Fitting a helical minibinder to an IS110 family transposase

This site poses a mixed chemical problem: a binder has to cover greasy side chains while accommodating the charged groups and polar backbone beside them, which give up water when buried. The target was an IS110 family transposase from Actinomycetes, possibly a single domain of it, and the binder had 79 residues. All structures and binding effects here were computed, not measured.

Target sequence: MEIVYPRVAAIDVHKKQVTVAIRTPGERAGQRRQQVRKLPTYHRSLREMAAWLVEQGVTHVAMEATGIYWKPVFHALSETDAGPLRP

Starting binder: MKSDKEIVNEYSEELEKALGKPLSKSLKETYLSMYEEFGGEKGKKLLIHQFVAYLGVKNPDISDEKLQEFANELYKKIQ

Structure prediction before any mutation:
């Protein structure tokens, strides 16, 4: 079962802040590159985050959240036009 | 038959072993909420993806091969 994706994001969702990390291929074979951004949990910021993930070629997203806050972010990501950002 | 909560707990235990630390109650509740939302084989595959991505981000130096081994073991466990 292939489930390790070359371009993946993990999103840590809090009430007022989202931390998004991406794990992408590095410059050399077998190397991985990590980039991290923090942004406020506003609709506009989440849309900008989604656009950045698409620009970086991210295809799959995992979420870590407190309580119910993962659902709004999940739905915002599902609204992107650039293909599925899927869990 | 195992309940949804029992299934999620078993999966969470495997993630705790791989991380070397316990998961918070709120994180376990989030995974249960996700499993209850999707259910079935989709829910199981979703949880495995979530766990693999989480492990990879929390351990940036872990190889793709180790992540795949973890995924395969989880998948076998829930068959």
């Amino acid at each position: 079962m292939e489930i390790v994706y070359p371009r993946v994001a993990a999103i840590d969702v809090h009430k007022k802040q989202v931390t998004v990390a991406i794990r992408t291929p590095g410059e050399r074979a077998g190397q991985r590159r990590q980039q991290v951004r923090k942004l406020p949990t506003y609709h506009r910021s989440l849309r900008e985050m989604a656009a950045w993930l698409v620009e970086q070629g991210v295809t799959h997203v995992a979420m870590e959240a407190t309580g119910i806050y993962w659902k709004p972010v999940f739905h915002a990501l599902s609204e992107t036009d650039a293909g599925p950002l899927r869990p | 038959m195992k309940s949804d909560k029992e299934i999620v707990n078993e999966y969470s235990e495997e993630l705790e072993k791989a991380l070397g630390k316990p998961l918070s109650k709120s994180l376990k509740e989030t995974y249960l909420s996700m499993y209850e939302e999707f259910g079935g084989e989709k829910g199981k595959k979703l949880l495995i993806h979530q766990f693999v991505a989480y492990l990879g981000v929390k351990n940036p130096d872990i190889s793709d091969e180790k992540l795949q081994e973890f995924a395969n073991e989880l998948y076998k466990k829930i068959q």

Each round changed the template, meaning the best binder so far.

Round 1 changed Met34 to Ile, Phe38 to Tyr and Gln50 to Val. Met34 had touched target Met63 and Trp70, and Phe38 target Trp70 and Phe74. Gln50 had rested on target Ala62, hydrogen bonding to the backbone of Val61 and Met63. Predicted affinity fell sharply, and no reliable pose emerged. Valine's side chain cannot make those bonds, a plausible cause, though the changes were not separated.

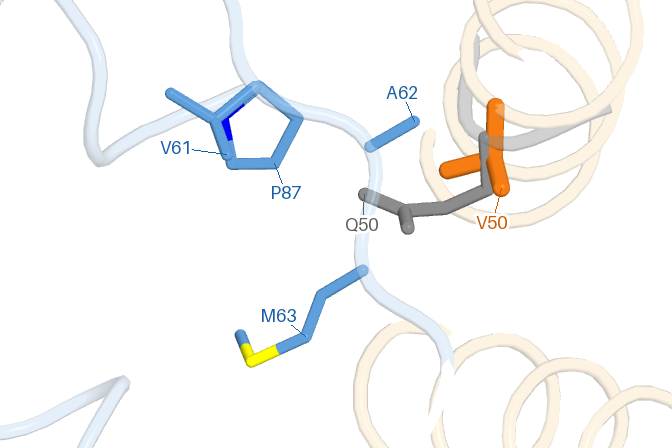
Gln50 to Val, with the old side chain gray, the new one orange, and target Val61, Ala62, Met63 and Pro87 blue. The close-ups each come from a single predicted structure, whose polar contacts are dashed; the text counts only contacts that most of the models share.

Round 2 paired Gln50 to Val with Tyr31 to Leu, whose original ring had only grazed target Met63. The variant scored far below the template and could not be placed with confidence. Suspicion of the shared valine grew, without proof.

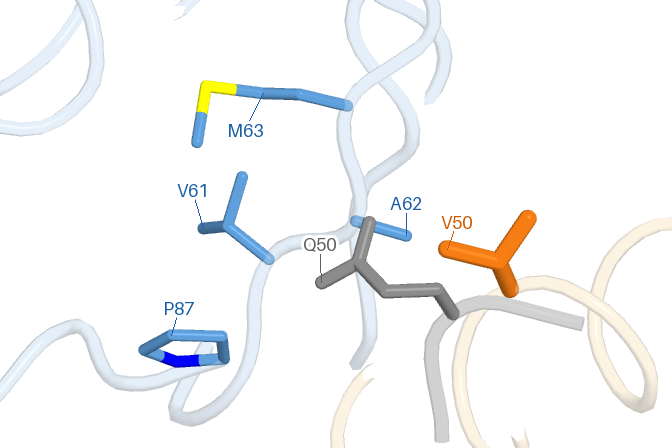
Gln50 to Val, overlaid on the earlier pose, near target Val61, Ala62 and Met63.

In round 3, Phe38 to Leu, beside the target's aromatic pair, came with Ala53 to Leu, where alanine had brushed target Val8 and Ala62. The combination was predicted to be damaging, and its pose was uncertain. Leucine may have crowded the target strands at position 53.

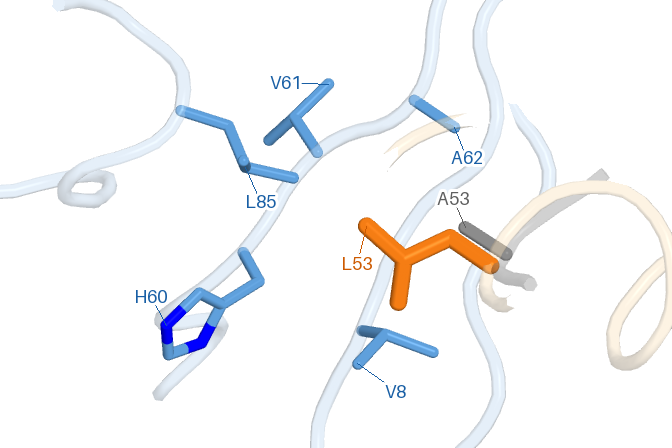
Ala53 to Leu, with target Val8, His60, Val61 and Ala62.

Round 4 tried Phe38 to Trp, again facing target Trp70 and Phe74, and Leu67 to Trp, replacing a contact with target Val4. Predicted affinity rose, and this became the template. Trp38 lay against target Pro87, while Trp67 only skimmed Val4. Binder Ser26 and Leu27 gained interactions with target Glu64, and binder Tyr31 bonded to the target's Met63 backbone, so the benefit may have involved a wider resettling.

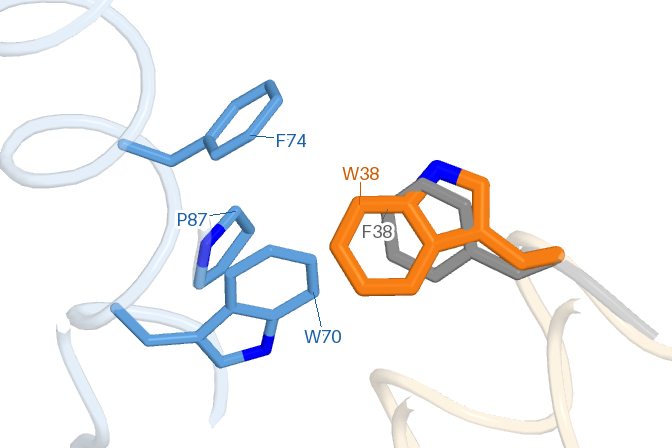
Phe38 to Trp, with target Trp70, Phe74 and Pro87.

Round 5 changed His49 to Phe, at a position then touching target Ile3 and Tyr5. It was inferior by the score. The new ring met target His60 and Pro87 instead, and although neighbors gained contacts, the binder lost some with target Glu64 and Ala10. Accommodating the ring perhaps drew the binder away from these.

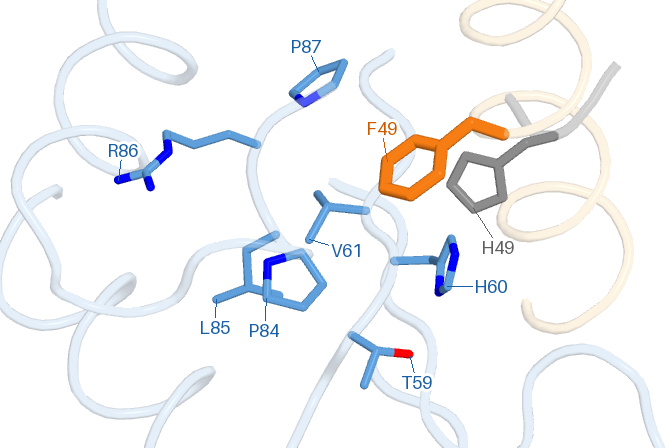
His49 to Phe, near target His60, Val61 and Pro87.

Round 6 changed Asp64 to Phe. The aspartate had touched target Val4 and formed salt bridges with Arg23 and Arg32. The variant scored above the template and replaced it. Phe64 packed against target Ile3 and Arg32, and binder Ala53 settled onto target His60, Val61 and Ala62, though hydrogen bonds were lost elsewhere. Exposed salt bridges often contribute little in water, so nonpolar packing was probably worth more.

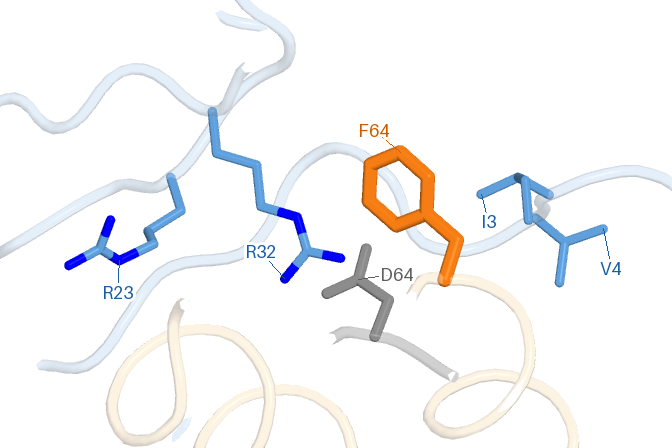
Asp64 to Phe, with target Ile3, Val4, Arg23 and Arg32.

Round 7 combined Ser24 to Trp, Gln50 to Glu and Gln68 to Ile. Ser24 had hydrogen bonded to target Glu64, Gln50 to the target backbone, and Gln68 had leaned on target Tyr5. The set was predicted to be very damaging, with no dependable pose. Glutamate lacks glutamine's hydrogen bond donor and may have buried a charge, but either companion could have contributed.

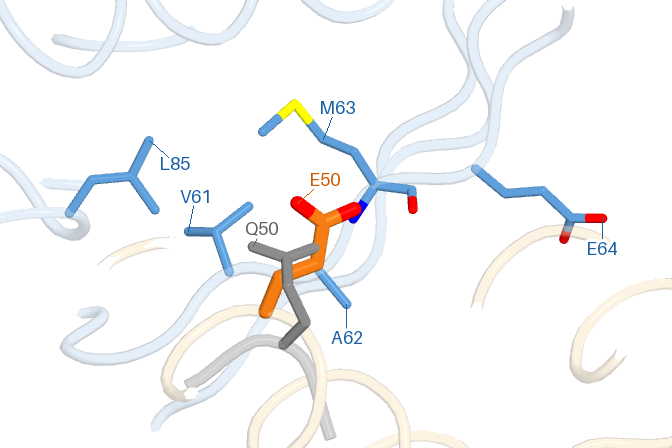
Gln50 to Glu, overlaid on the earlier pose, near target Val61 through Glu64.

Round 8 tested Trp38 to Lys, where the ring by then touched target Trp70 and Phe74. This was predicted to be tolerated, and the template stayed. Lysine kept the Phe74 contact, presumably through its hydrocarbon stem, and contacts appeared elsewhere. A ring therefore seemed optional here.

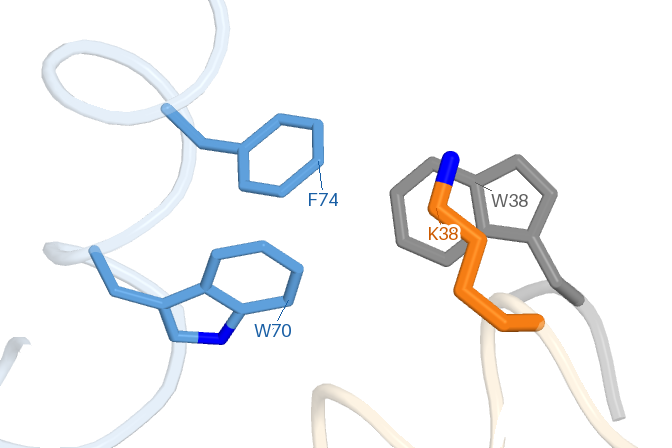
Trp38 to Lys, beside target Trp70 and Phe74.

Round 9 changed Ala53 to Lys, where the methyl sat against target His60, Val61 and Ala62. Predicted affinity fell steeply, leaving no trustworthy pose. A long charged chain probably had neither room nor water there, consistent with the crowding suspected for leucine.

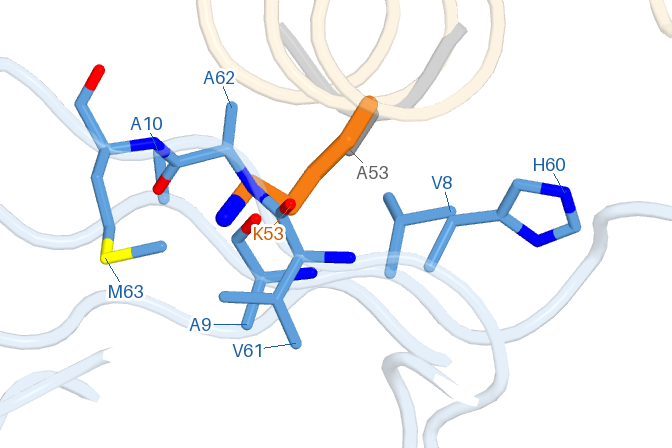
Ala53 to Lys, overlaid on the earlier pose, near target Val8, His60, Val61 and Ala62.

In round 10, Ser63 to Tyr altered a loop residue in faint contact with target Arg32. It scored below the template. Tyrosine found no lasting partner, and the backbones of binder Pro60 and Ile62 lost their bonds to Arg32, suggesting a disturbed loop.

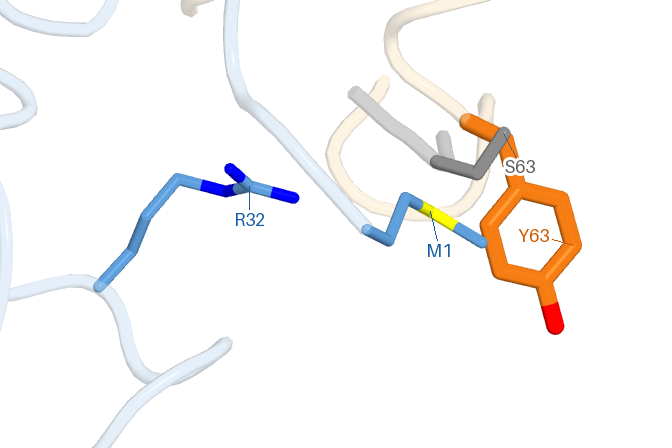
Ser63 to Tyr, with target Met1 and Arg32.

Round 11 made Leu27 to Lys and Phe64 to Leu. Leu27 had rested on target Glu64, and Phe64 on target Ile3 and Arg32. The pair was far inferior by the score. Without a reliable pose, contacts could not explain the loss or divide the blame.

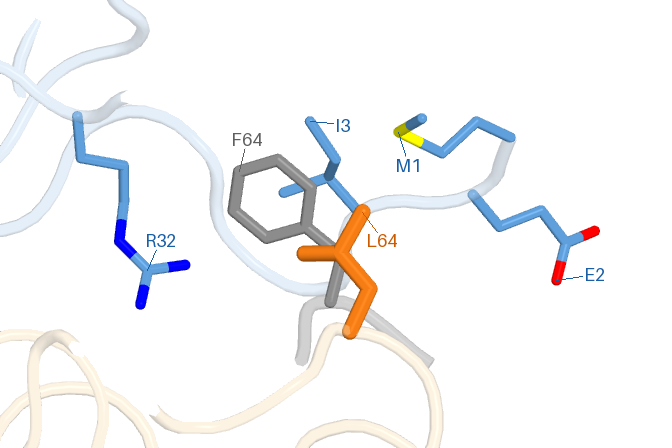
Phe64 to Leu, with target Met1, Glu2, Ile3 and Arg32.

Round 12 reverted Trp67 to Leu, removing a ring that now lay on target Tyr5 and Val8. Predicted affinity fell, so tryptophan stayed. Leucine reached target Pro6 instead. This isolated one change from round 4 and suggested that the broader side chain was useful in this template.

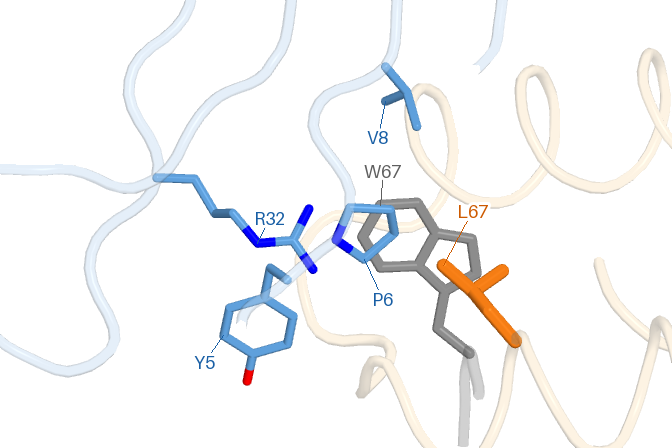
Trp67 to Leu, with target Tyr5, Pro6, Val8 and Arg32.

Round 13 combined Gln50 to Met, removing the amide bonded to the target backbone, with Phe64 to Ser, removing the ring on target Ile3 and Arg32. It scored about level with the template, which was retained. The binder adopted a different pose, with Met50 on target Val8 and Ala62 and Ser64 on target Gln34. New packing may have compensated, so glutamine was not the only workable option.

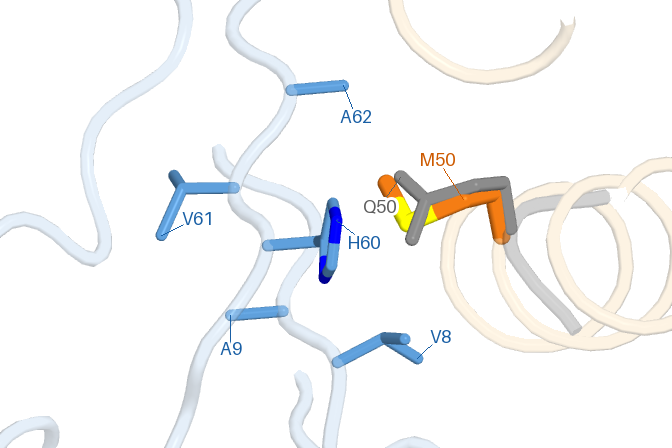
Gln50 to Met, with the old binder overlaid on the new pose, near target Val8, Val61 and Ala62.

Round 14 brought Thr30 to Val, Gly56 to Ser and Gln68 to Glu. Thr30 had touched target Glu64 and Trp70 and bonded to the Ala65 backbone. Gly56 had grazed target Val8 and Arg23, and Gln68 had met target Tyr5. Predicted affinity fell a long way, and no convincing pose remained. Losing the threonine hydroxyl was one possible cause among the three changes.

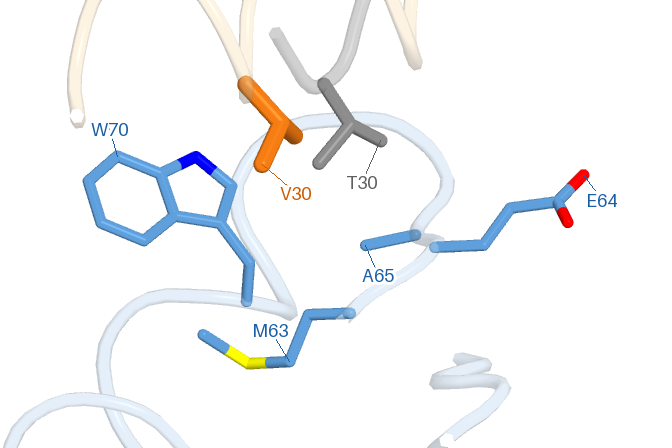
Thr30 to Val, with target Met63, Glu64, Ala65 and Trp70.

Round 15 made Tyr11 to Phe, Trp38 to Phe and Asn72 to Lys. Tyr11 had lacked a steady target partner, Trp38 had covered target Trp70 and Phe74, and Asn72 had brushed target Met1. The set was predicted to be advantageous and was carried forward. Phe11 stayed off the interface, Phe38 kept both partners, and Lys72 grazed target Ile3. Binder Ala53 traded target His60 and Val61 for Tyr5, and binder Trp67 gained target Val4. These shifts did not clearly explain the gain.

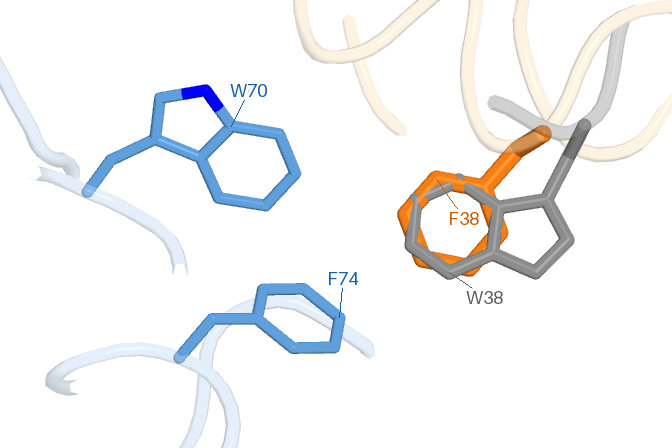
Trp38 to Phe, beside target Trp70 and Phe74.

Round 16 changed Val52 to Thr, where valine had packed against target Tyr5. The variant was inferior by the score. Threonine touched target Val4 instead, and binder Ala53 slipped from target Tyr5 to Val8. The two side chains are similar in shape, so the hydroxyl probably suited this greasy spot poorly.

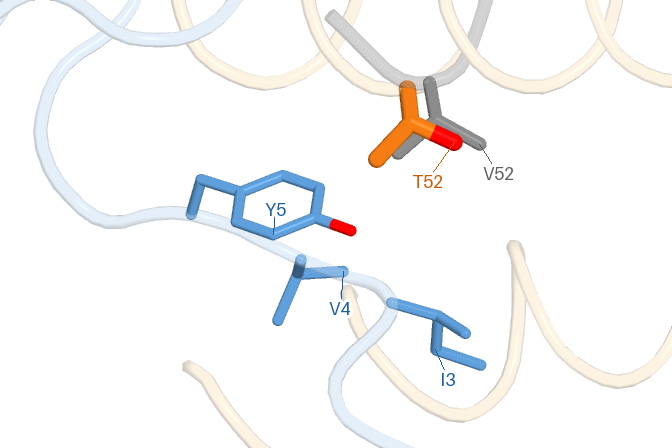
Val52 to Thr, with target Ile3, Val4 and Tyr5.

Round 17 tried Val52 to Phe, starting from the same contact with target Tyr5. It was superior by the score and became the template. Phe52 packed against target Ile3, which binder Ala71 released, while binder Lys45, Ile48 and His49 gathered around target Met1. A larger nonpolar surface apparently seated the target's N-terminal segment better.

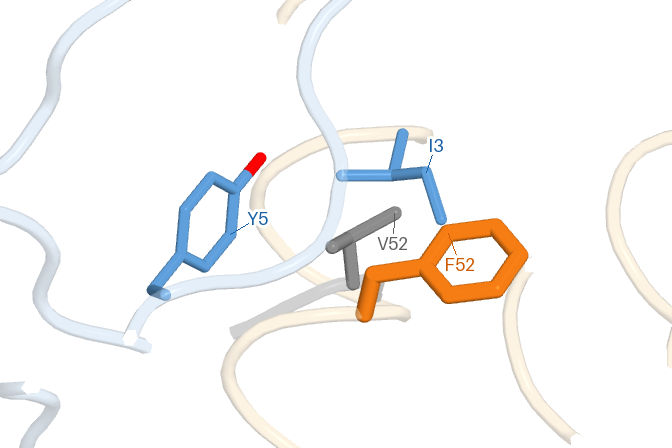
Val52 to Phe, with target Ile3 and Tyr5.

That design was the best overall and scored far above the start. It carried Tyr11 to Phe, Val52 to Phe, Asp64 to Phe, Leu67 to Trp and Asn72 to Lys, and its interface was confidently predicted.

Final binder: MKSDKEIVNEFSEELEKALGKPLSKSLKETYLSMYEEFGGEKGKKLLIHQFFAYLGVKNPDISFEKWQEFAKELYKKIQ

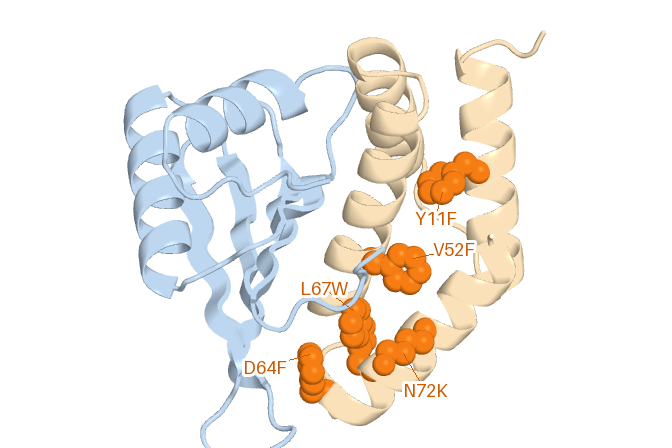
The whole final complex, with the target pale blue, the binder pale orange and side chains differing from the start as orange spheres.

Against this target, the predictions favored large aromatic side chains facing the N-terminal segment. Binder Phe52, Phe64 and Trp67 each had support from a single change, although Trp67 was not among the final contacts. In the middle, they favored small Ala53 and His49, with Gln50 bonding to target backbone and Val57 covering the target strands. At the other end, binder Ser24, Ser26 and Thr30 supplied hydroxyls near target Glu64 and Ala65, binder Met34 and Phe38 covered target Trp70, and binder Glu37 paired with target Lys71. Most of those roles rested on modelled contacts alone, and position 38 also accepted lysine.

The predictions disfavored lysine at binder position 53, threonine at 52, phenylalanine at 49 and tyrosine at loop position 63. Valine or glutamate at 50 also looked risky, though neither was tested alone.